Q: What is the target?

A: It is a DUF2187 domain-containing protein from Pediococcus, possibly just one domain of it. The site spans strands, loops and a helical stretch.

Q: Here is the target sequence: MVNTFQADRIVKCYKSNDLSKPFVGKISDVIDNDAIVDILDYDPSDRYAVYKVNYTVRVKICDIVPLEVKRHTQ

And the starting binder, a nanobody: EVKLVESGGGLVQPGGSLRLSCAASGFTLSKAFNGWYRQTPGKQRDLVADIKILGTTDYGDSVKGRFTISRDNTKNTVYLQMNSLKPEDTAVYYCAAFKPGGPNNHYWGQGTQVTVSS

Predicted structure:
Amino acid sequence: MVNTFQADRIVKCYKSNDLSKPFVGKISDVIDNDAIVDILDYDPSDRYAVYKVNYTVRVKICDIVPLEVKRHTQ
Amino acid sequence: EVKLVESGGGLVQPGGSLRLSCAASGFTLSKAFNGWYRQTPGKQRDLVADIKILGTTDYGDSVKGRFTISRDNTKNTVYLQMNSLKPEDTAVYYCAAFKPGGPNNHYWGQGTQVTVSS
């Protein structure tokens, strides 16, 4: 659980108070049951919302899932 | 010191093409949202095209199919290929980079004039 949501993990965020659509981001910090997420991609309809929040949002960990799979060999 | 420098603007006839370049120094473009915006006197800056950190692109409705944004990470440069230019494309074009995080992570170039006229 903690390893999945630690810093630098890529996640899909399905819900937030700031954006209207799901988005993809990178966790920059975890605070209790929330994650601070730097946005990496977003739906065009959220263009102004993303700019207003300086491309960073605070979301509940229950609303995100990991997108990145750790690789051990190349 | 972060710096964005646009080039490639100028005067062109309707139907013509231009390629704008934006060279960045002081940070890595691929770690920011990169885009081109344009402004005519008395109006707000409008999105022309952006390329997101993960490489997905988006375009303003009036330029879809005519303009293409691209990024060359080895040259730390973002481009705007503008084809089938129309007089309504006349504007100052600005390169921008928006790094996620605090409010001091929004960077703008000086702008380059594009004029489409007979």
């Amino acid at each position: 659980m903690v390893n999945t949501f630690q810093a630098d993990r890529i996640v899909k965020c399905y819900k937030s108070n700031d954006l209207s659509k799901p988005f993809v981001g990178k966790i920059s910090d975890v605070i209790d049951n929330d994650a601070i997420v730097d946005i990496l991609d977003y739906d065009p309809s959220d263009r102004y919302a993303v700019y207003k929040v300086n491309y960073t949002v605070r979301v509940k960990i229950c609303d995100i899932v990991p997108l990145e799979v750790k690789r051990h060999t190349q | 010191e972060v710096k964005l420098v646009e080039s490639g603007g100028g005067l062109v006839q309707p139907g013509g093409s231009l390629r704008l370049s934006c060279a960045a120094s002081g940070f890595t473009l691929s770690k920011a949202f990169n885009g081109w915006y344009r402004q005519t006197p008395g109006k707000q800056r409008d999105l022309v095209a952006d390329i997101k950190i993960l490489g997905t692109t988006d375009y303003g409705d009036s330029v879809k199919g005519r303009f293409t944004i691209s990024r060359d990470n080895t040259k730390n440069t973002v481009y705007l290929q503008m084809n089938s230019l129309k007089p309504e494309d006349t504007a100052v074009y600005y390169c921008a980079a928006f790094k996620p995080g605090g409010p001091n992570n929004h960077y703008w170039g000086q702008g380059t004039q594009v004029t489409v006229s007979s």

How should I read the results?

A: All structures and binding outcomes here are computed, not measured. Numbering runs sequentially along each chain, without an antibody scheme.

Q: What does F98Y in the binder's CDR3 do?

A: It is predicted to bind worse. F98 rests against target Y51 and Y55, where an added hydroxyl may fit poorly, though the variant cannot be placed reliably.

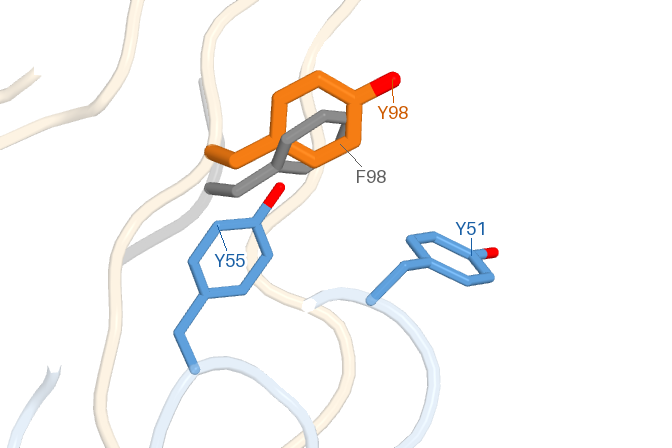
F98Y beside target Y51 and Y55, with the old side chain gray, the new one orange and target residues blue. Each close-up shows one of several predicted models, with close polar atoms joined by dashes; only those that persist from model to model count as bonds in the text.

Q: And F98K?

A: Predicted binding is weaker. Lysine keeps target Y55 but loses Y51, suggesting this spot prefers an aromatic ring. Binder P100 also trades target D38 and Y55 for L40, and binder G101 loses its hydrogen bond to target T56.

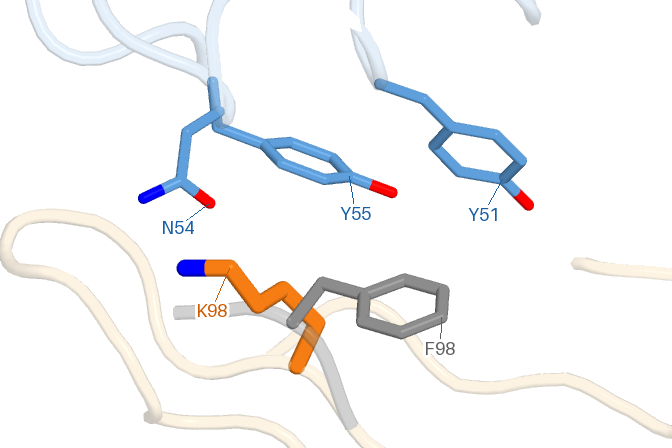
F98K with target Y51, N54 and Y55.

Q: What about F33H, K52E and G102N, one in each CDR?

A: This variant is predicted to bind better and becomes the baseline. H33 preserves ring packing on target L40, Y42 and Y55 and adds a hydrogen bond to the I39 backbone. E52 adds one to target Y42's backbone, despite the like charge of nearby D41. N102 makes no lasting contact. The new bonds may explain the gain, but no mutation is isolated.

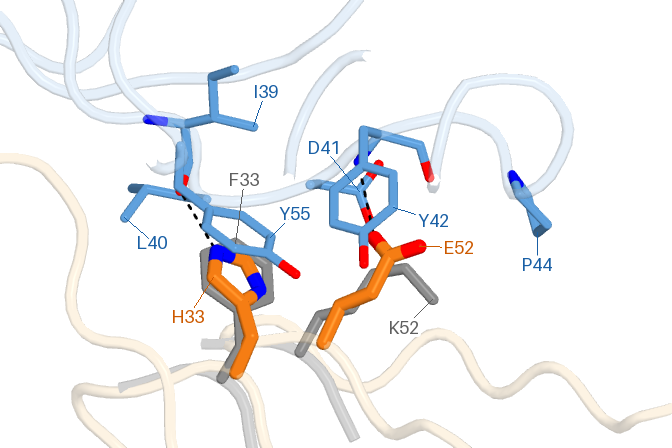
F33H and K52E among target I39, L40, D41, Y42 and Y55.

Q: How do T28L in CDR1 and H106G in CDR3 fare?

A: They are predicted to be tolerated, with binding about unchanged, and are not kept. Position 28 has no steady contact either way. Glycine gives up histidine's packing on target Y51 and N54, which seems dispensable in this background.

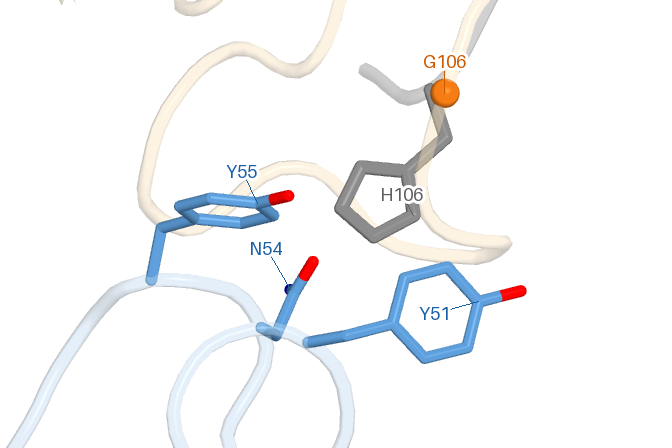
H106G near target Y51, N54 and Y55.

Q: And N102S in CDR3?

A: Predicted binding is stronger, so S102 joins the baseline. The smaller serine only grazes target N54, where asparagine has no stable partner; the contacts do not explain the gain.

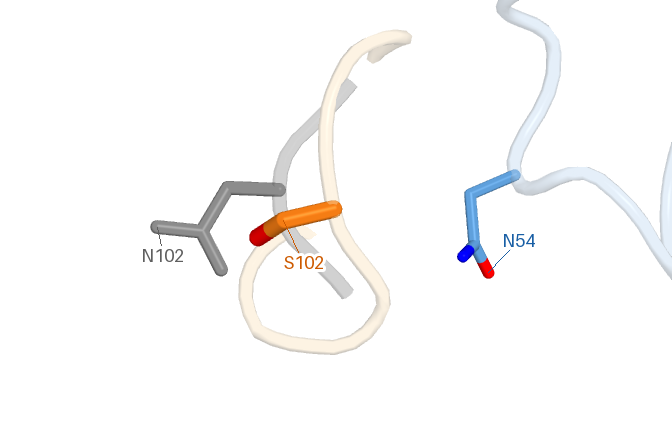
N102S beside target N54.

Q: What happens with E52I and G101H?

A: The variant is predicted to bind far worse, with no dependable pose. Isoleucine cannot reproduce glutamate's hydrogen bond to target Y42. Binder G101 bonds through its backbone to target N54 and T56, an approach histidine might obstruct. Either mutation could be responsible.

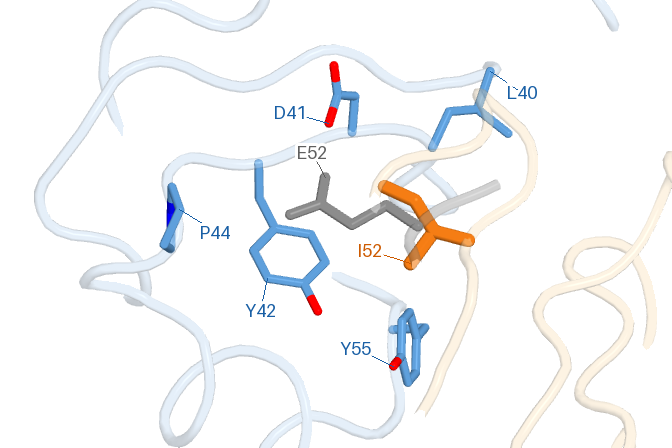
E52I near target D41 and Y42.

Q: And D50F with E52M, both in CDR2?

A: The pair is predicted to be advantageous and enters the baseline. Methionine gives up the hydrogen bond but packs against target D41 and Y42. F50 brushes target Y42 and Y55, whereas aspartate brushes Y42 and R47. Removing negative charge near D41 plausibly helps, though the credit is undivided.

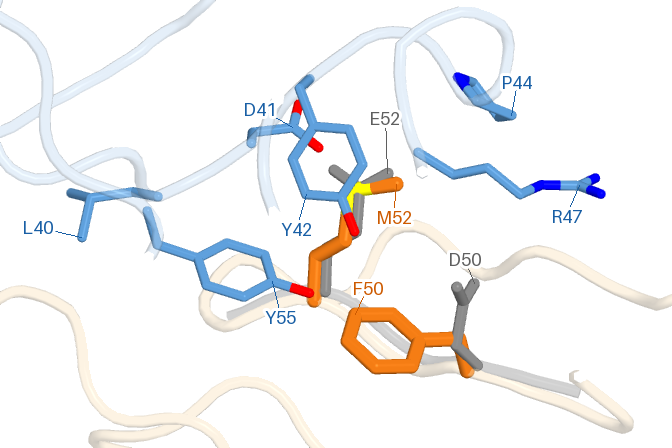
D50F and E52M with target D41, Y42, R47 and Y55.

Q: What about H33I with D58E in CDR2?

A: Predicted binding is much weaker, and the placement is uncertain. Isoleucine lacks histidine's means of bonding to target I39. Binder D58 packs against target P44 and forms a salt bridge with R47; glutamate keeps the charge but may be too long.

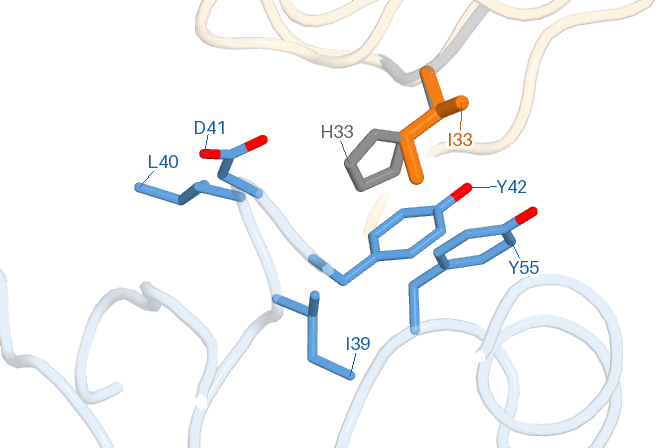
H33I, overlaid on the baseline pose, near target I39, L40 and Y55.

Q: How about M52A with H106N?

A: Together they are predicted to be very damaging. Alanine retains target D41 but no longer reaches Y42. In this baseline H106 packs against target Y51 and hydrogen-bonds to N54, while asparagine merely skims N54. Thinner packing at both places may be the cause.

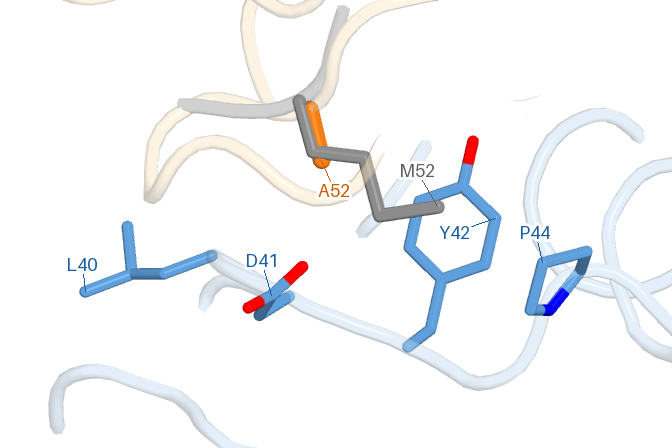
M52A beside target D41 and Y42.

Q: What do D58T, F98L and S102G do?

A: The variant is predicted to bind far worse. It has no trustworthy pose, but it removes the charge facing target R47, the ring against Y51 and Y55, and the serine near N54. Their shares cannot be separated.

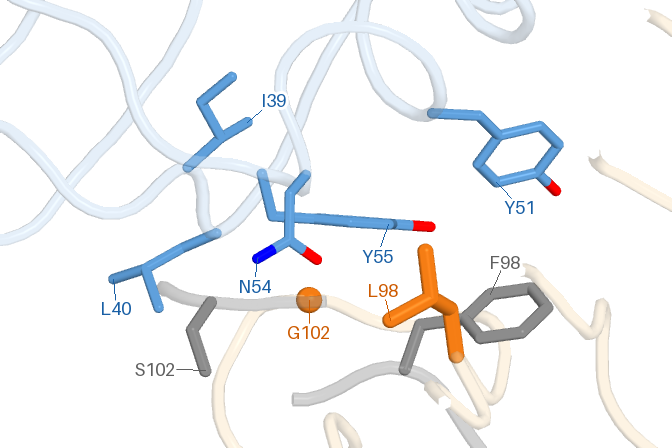
F98L and S102G with target Y51, N54 and Y55.

Q: And D58W with K99T in CDR3?

A: Predicted binding is much weaker, with no clear docking arrangement. Binder K99 hardly contacts target N54, so replacing R47's acidic partner with bulky, neutral tryptophan seems the likelier cause.

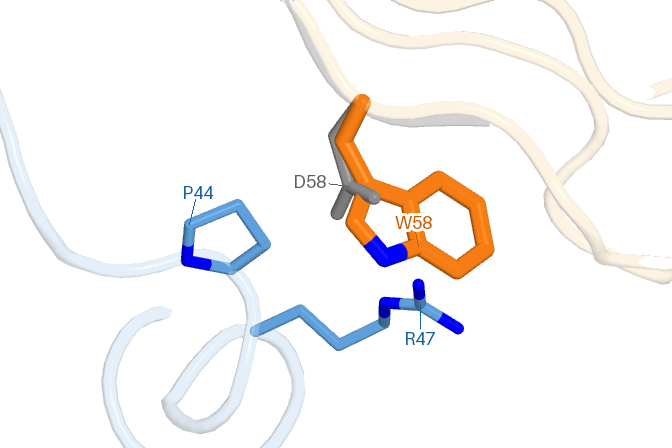
D58W, overlaid on the baseline pose, beside target P44 and R47.

Q: What about T57W in CDR2 with G101N?

A: This pair is predicted to be very damaging. Either residue at 57 only grazes target P44. N101 keeps the bond to target T56 but loses the backbone pairing with N54, which binder P103 also leaves. The loop may need glycine's conformational freedom.

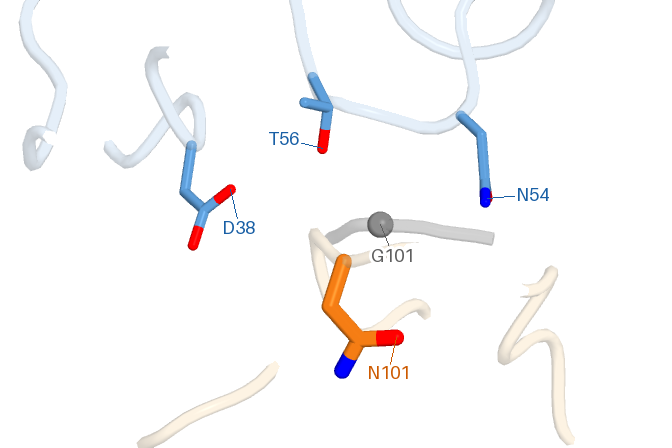
G101N with target D38, N54 and T56.

Q: And D58N alone?

A: It is predicted to bind far worse and cannot be positioned confidently. Asparagine is about the size of aspartate but neutral, which suggests that the salt bridge to target R47 matters greatly.

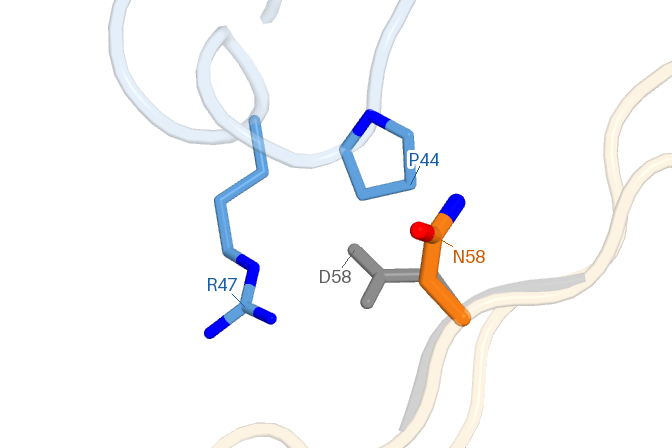
D58N, overlaid on the baseline pose, near target P44 and R47.

Q: How do L54F in CDR2 and P100R in CDR3 fare?

A: Predicted binding is far weaker, and the pose is unresolved. Binder L54 lies against target V24, L40 and D41, and binder P100 against target D38 and Y55. Both replacements are larger, and losing proline may loosen the loop.

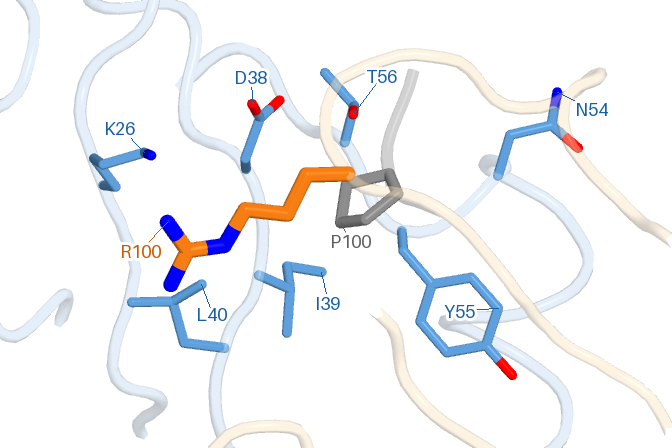
P100R, overlaid on the baseline pose, near target K26, D38 and Y55.

Q: What about L54F with H106M?

A: The variant is predicted to bind much worse. F54 keeps leucine's contacts and also reaches target V69. M106 holds target Y51 but lets go of N54, as do binder G101 and P103. Those losses may outweigh the extra packing, or the ring itself may fit poorly.

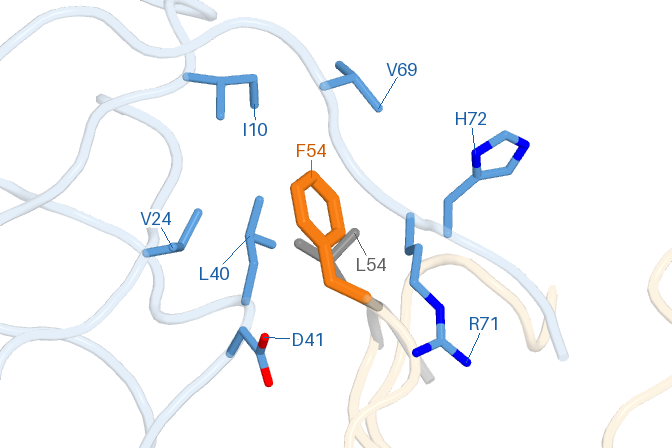
L54F among target V24, L40, D41 and V69.

Q: And L54A with T56N, both in CDR2?

A: They are predicted to be very damaging, leaving no reliable pose. Alanine probably covers less of target V24 and L40, and asparagine may not reproduce binder T56's hydrogen bond to target D41.

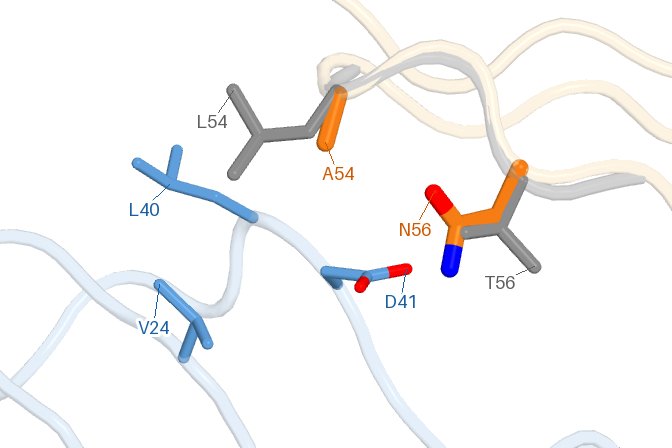
L54A and T56N, overlaid on the baseline pose, with target V24, L40 and D41.

Q: What does L54F do alongside F98Y?

A: Predicted binding is far weaker. F54 still packs but loses leucine's backbone bond with target L40, and Y98 loses target Y51. Binder P100 leaves target Y55, and binder G101 loses both backbone bonds. Added bulk may unsettle both loops.

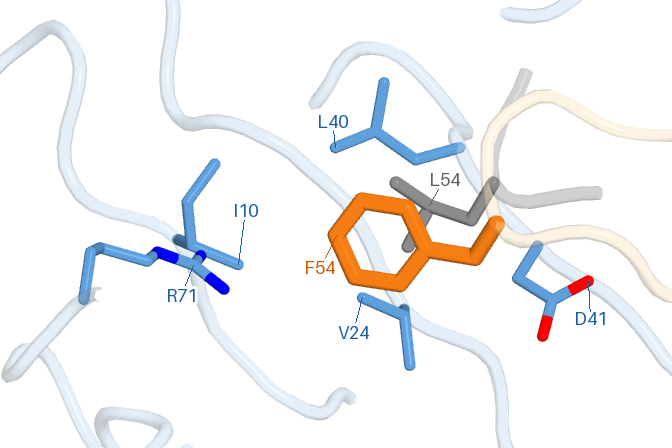
L54F near target V24, L40 and D41.

Q: Which design comes out best overall?

A: The one carrying F33H, D50F, K52M and G102S. It is predicted to bind far better than the start, with a confidently modelled interface.

Its sequence is: EVKLVESGGGLVQPGGSLRLSCAASGFTLSKAHNGWYRQTPGKQRDLVAFIMILGTTDYGDSVKGRFTISRDNTKNTVYLQMNSLKPEDTAVYYCAAFKPGSPNNHYWGQGTQVTVSS

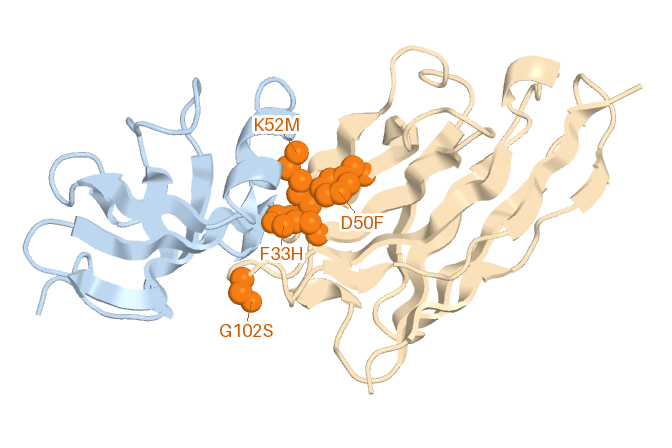
The final complex, with the target pale blue, the binder pale orange and side chains that differ from the start as orange spheres.

Q: What does this target want from a binder?

A: The predictions most clearly favor aspartate at binder position 58, opposite target R47, and phenylalanine at 98, against target Y51 and Y55. Serine is preferred to asparagine at 102, for unclear reasons.

Combined mutations give less certain guidance. They favor histidine at 33, which both packs and bonds to the target backbone, and a long, neutral methionine at 52 beside target D41 and Y42, together with F50. They also support keeping binder L54 on the hydrophobic patch of target V24 and L40, and binder P100 and G101 close to target N54, Y55 and T56.

The predictions argue against removing the charge at 58 or putting tyrosine or lysine at 98 and, more tentatively, against shortening 52, resizing 54 or adding a side chain at 101.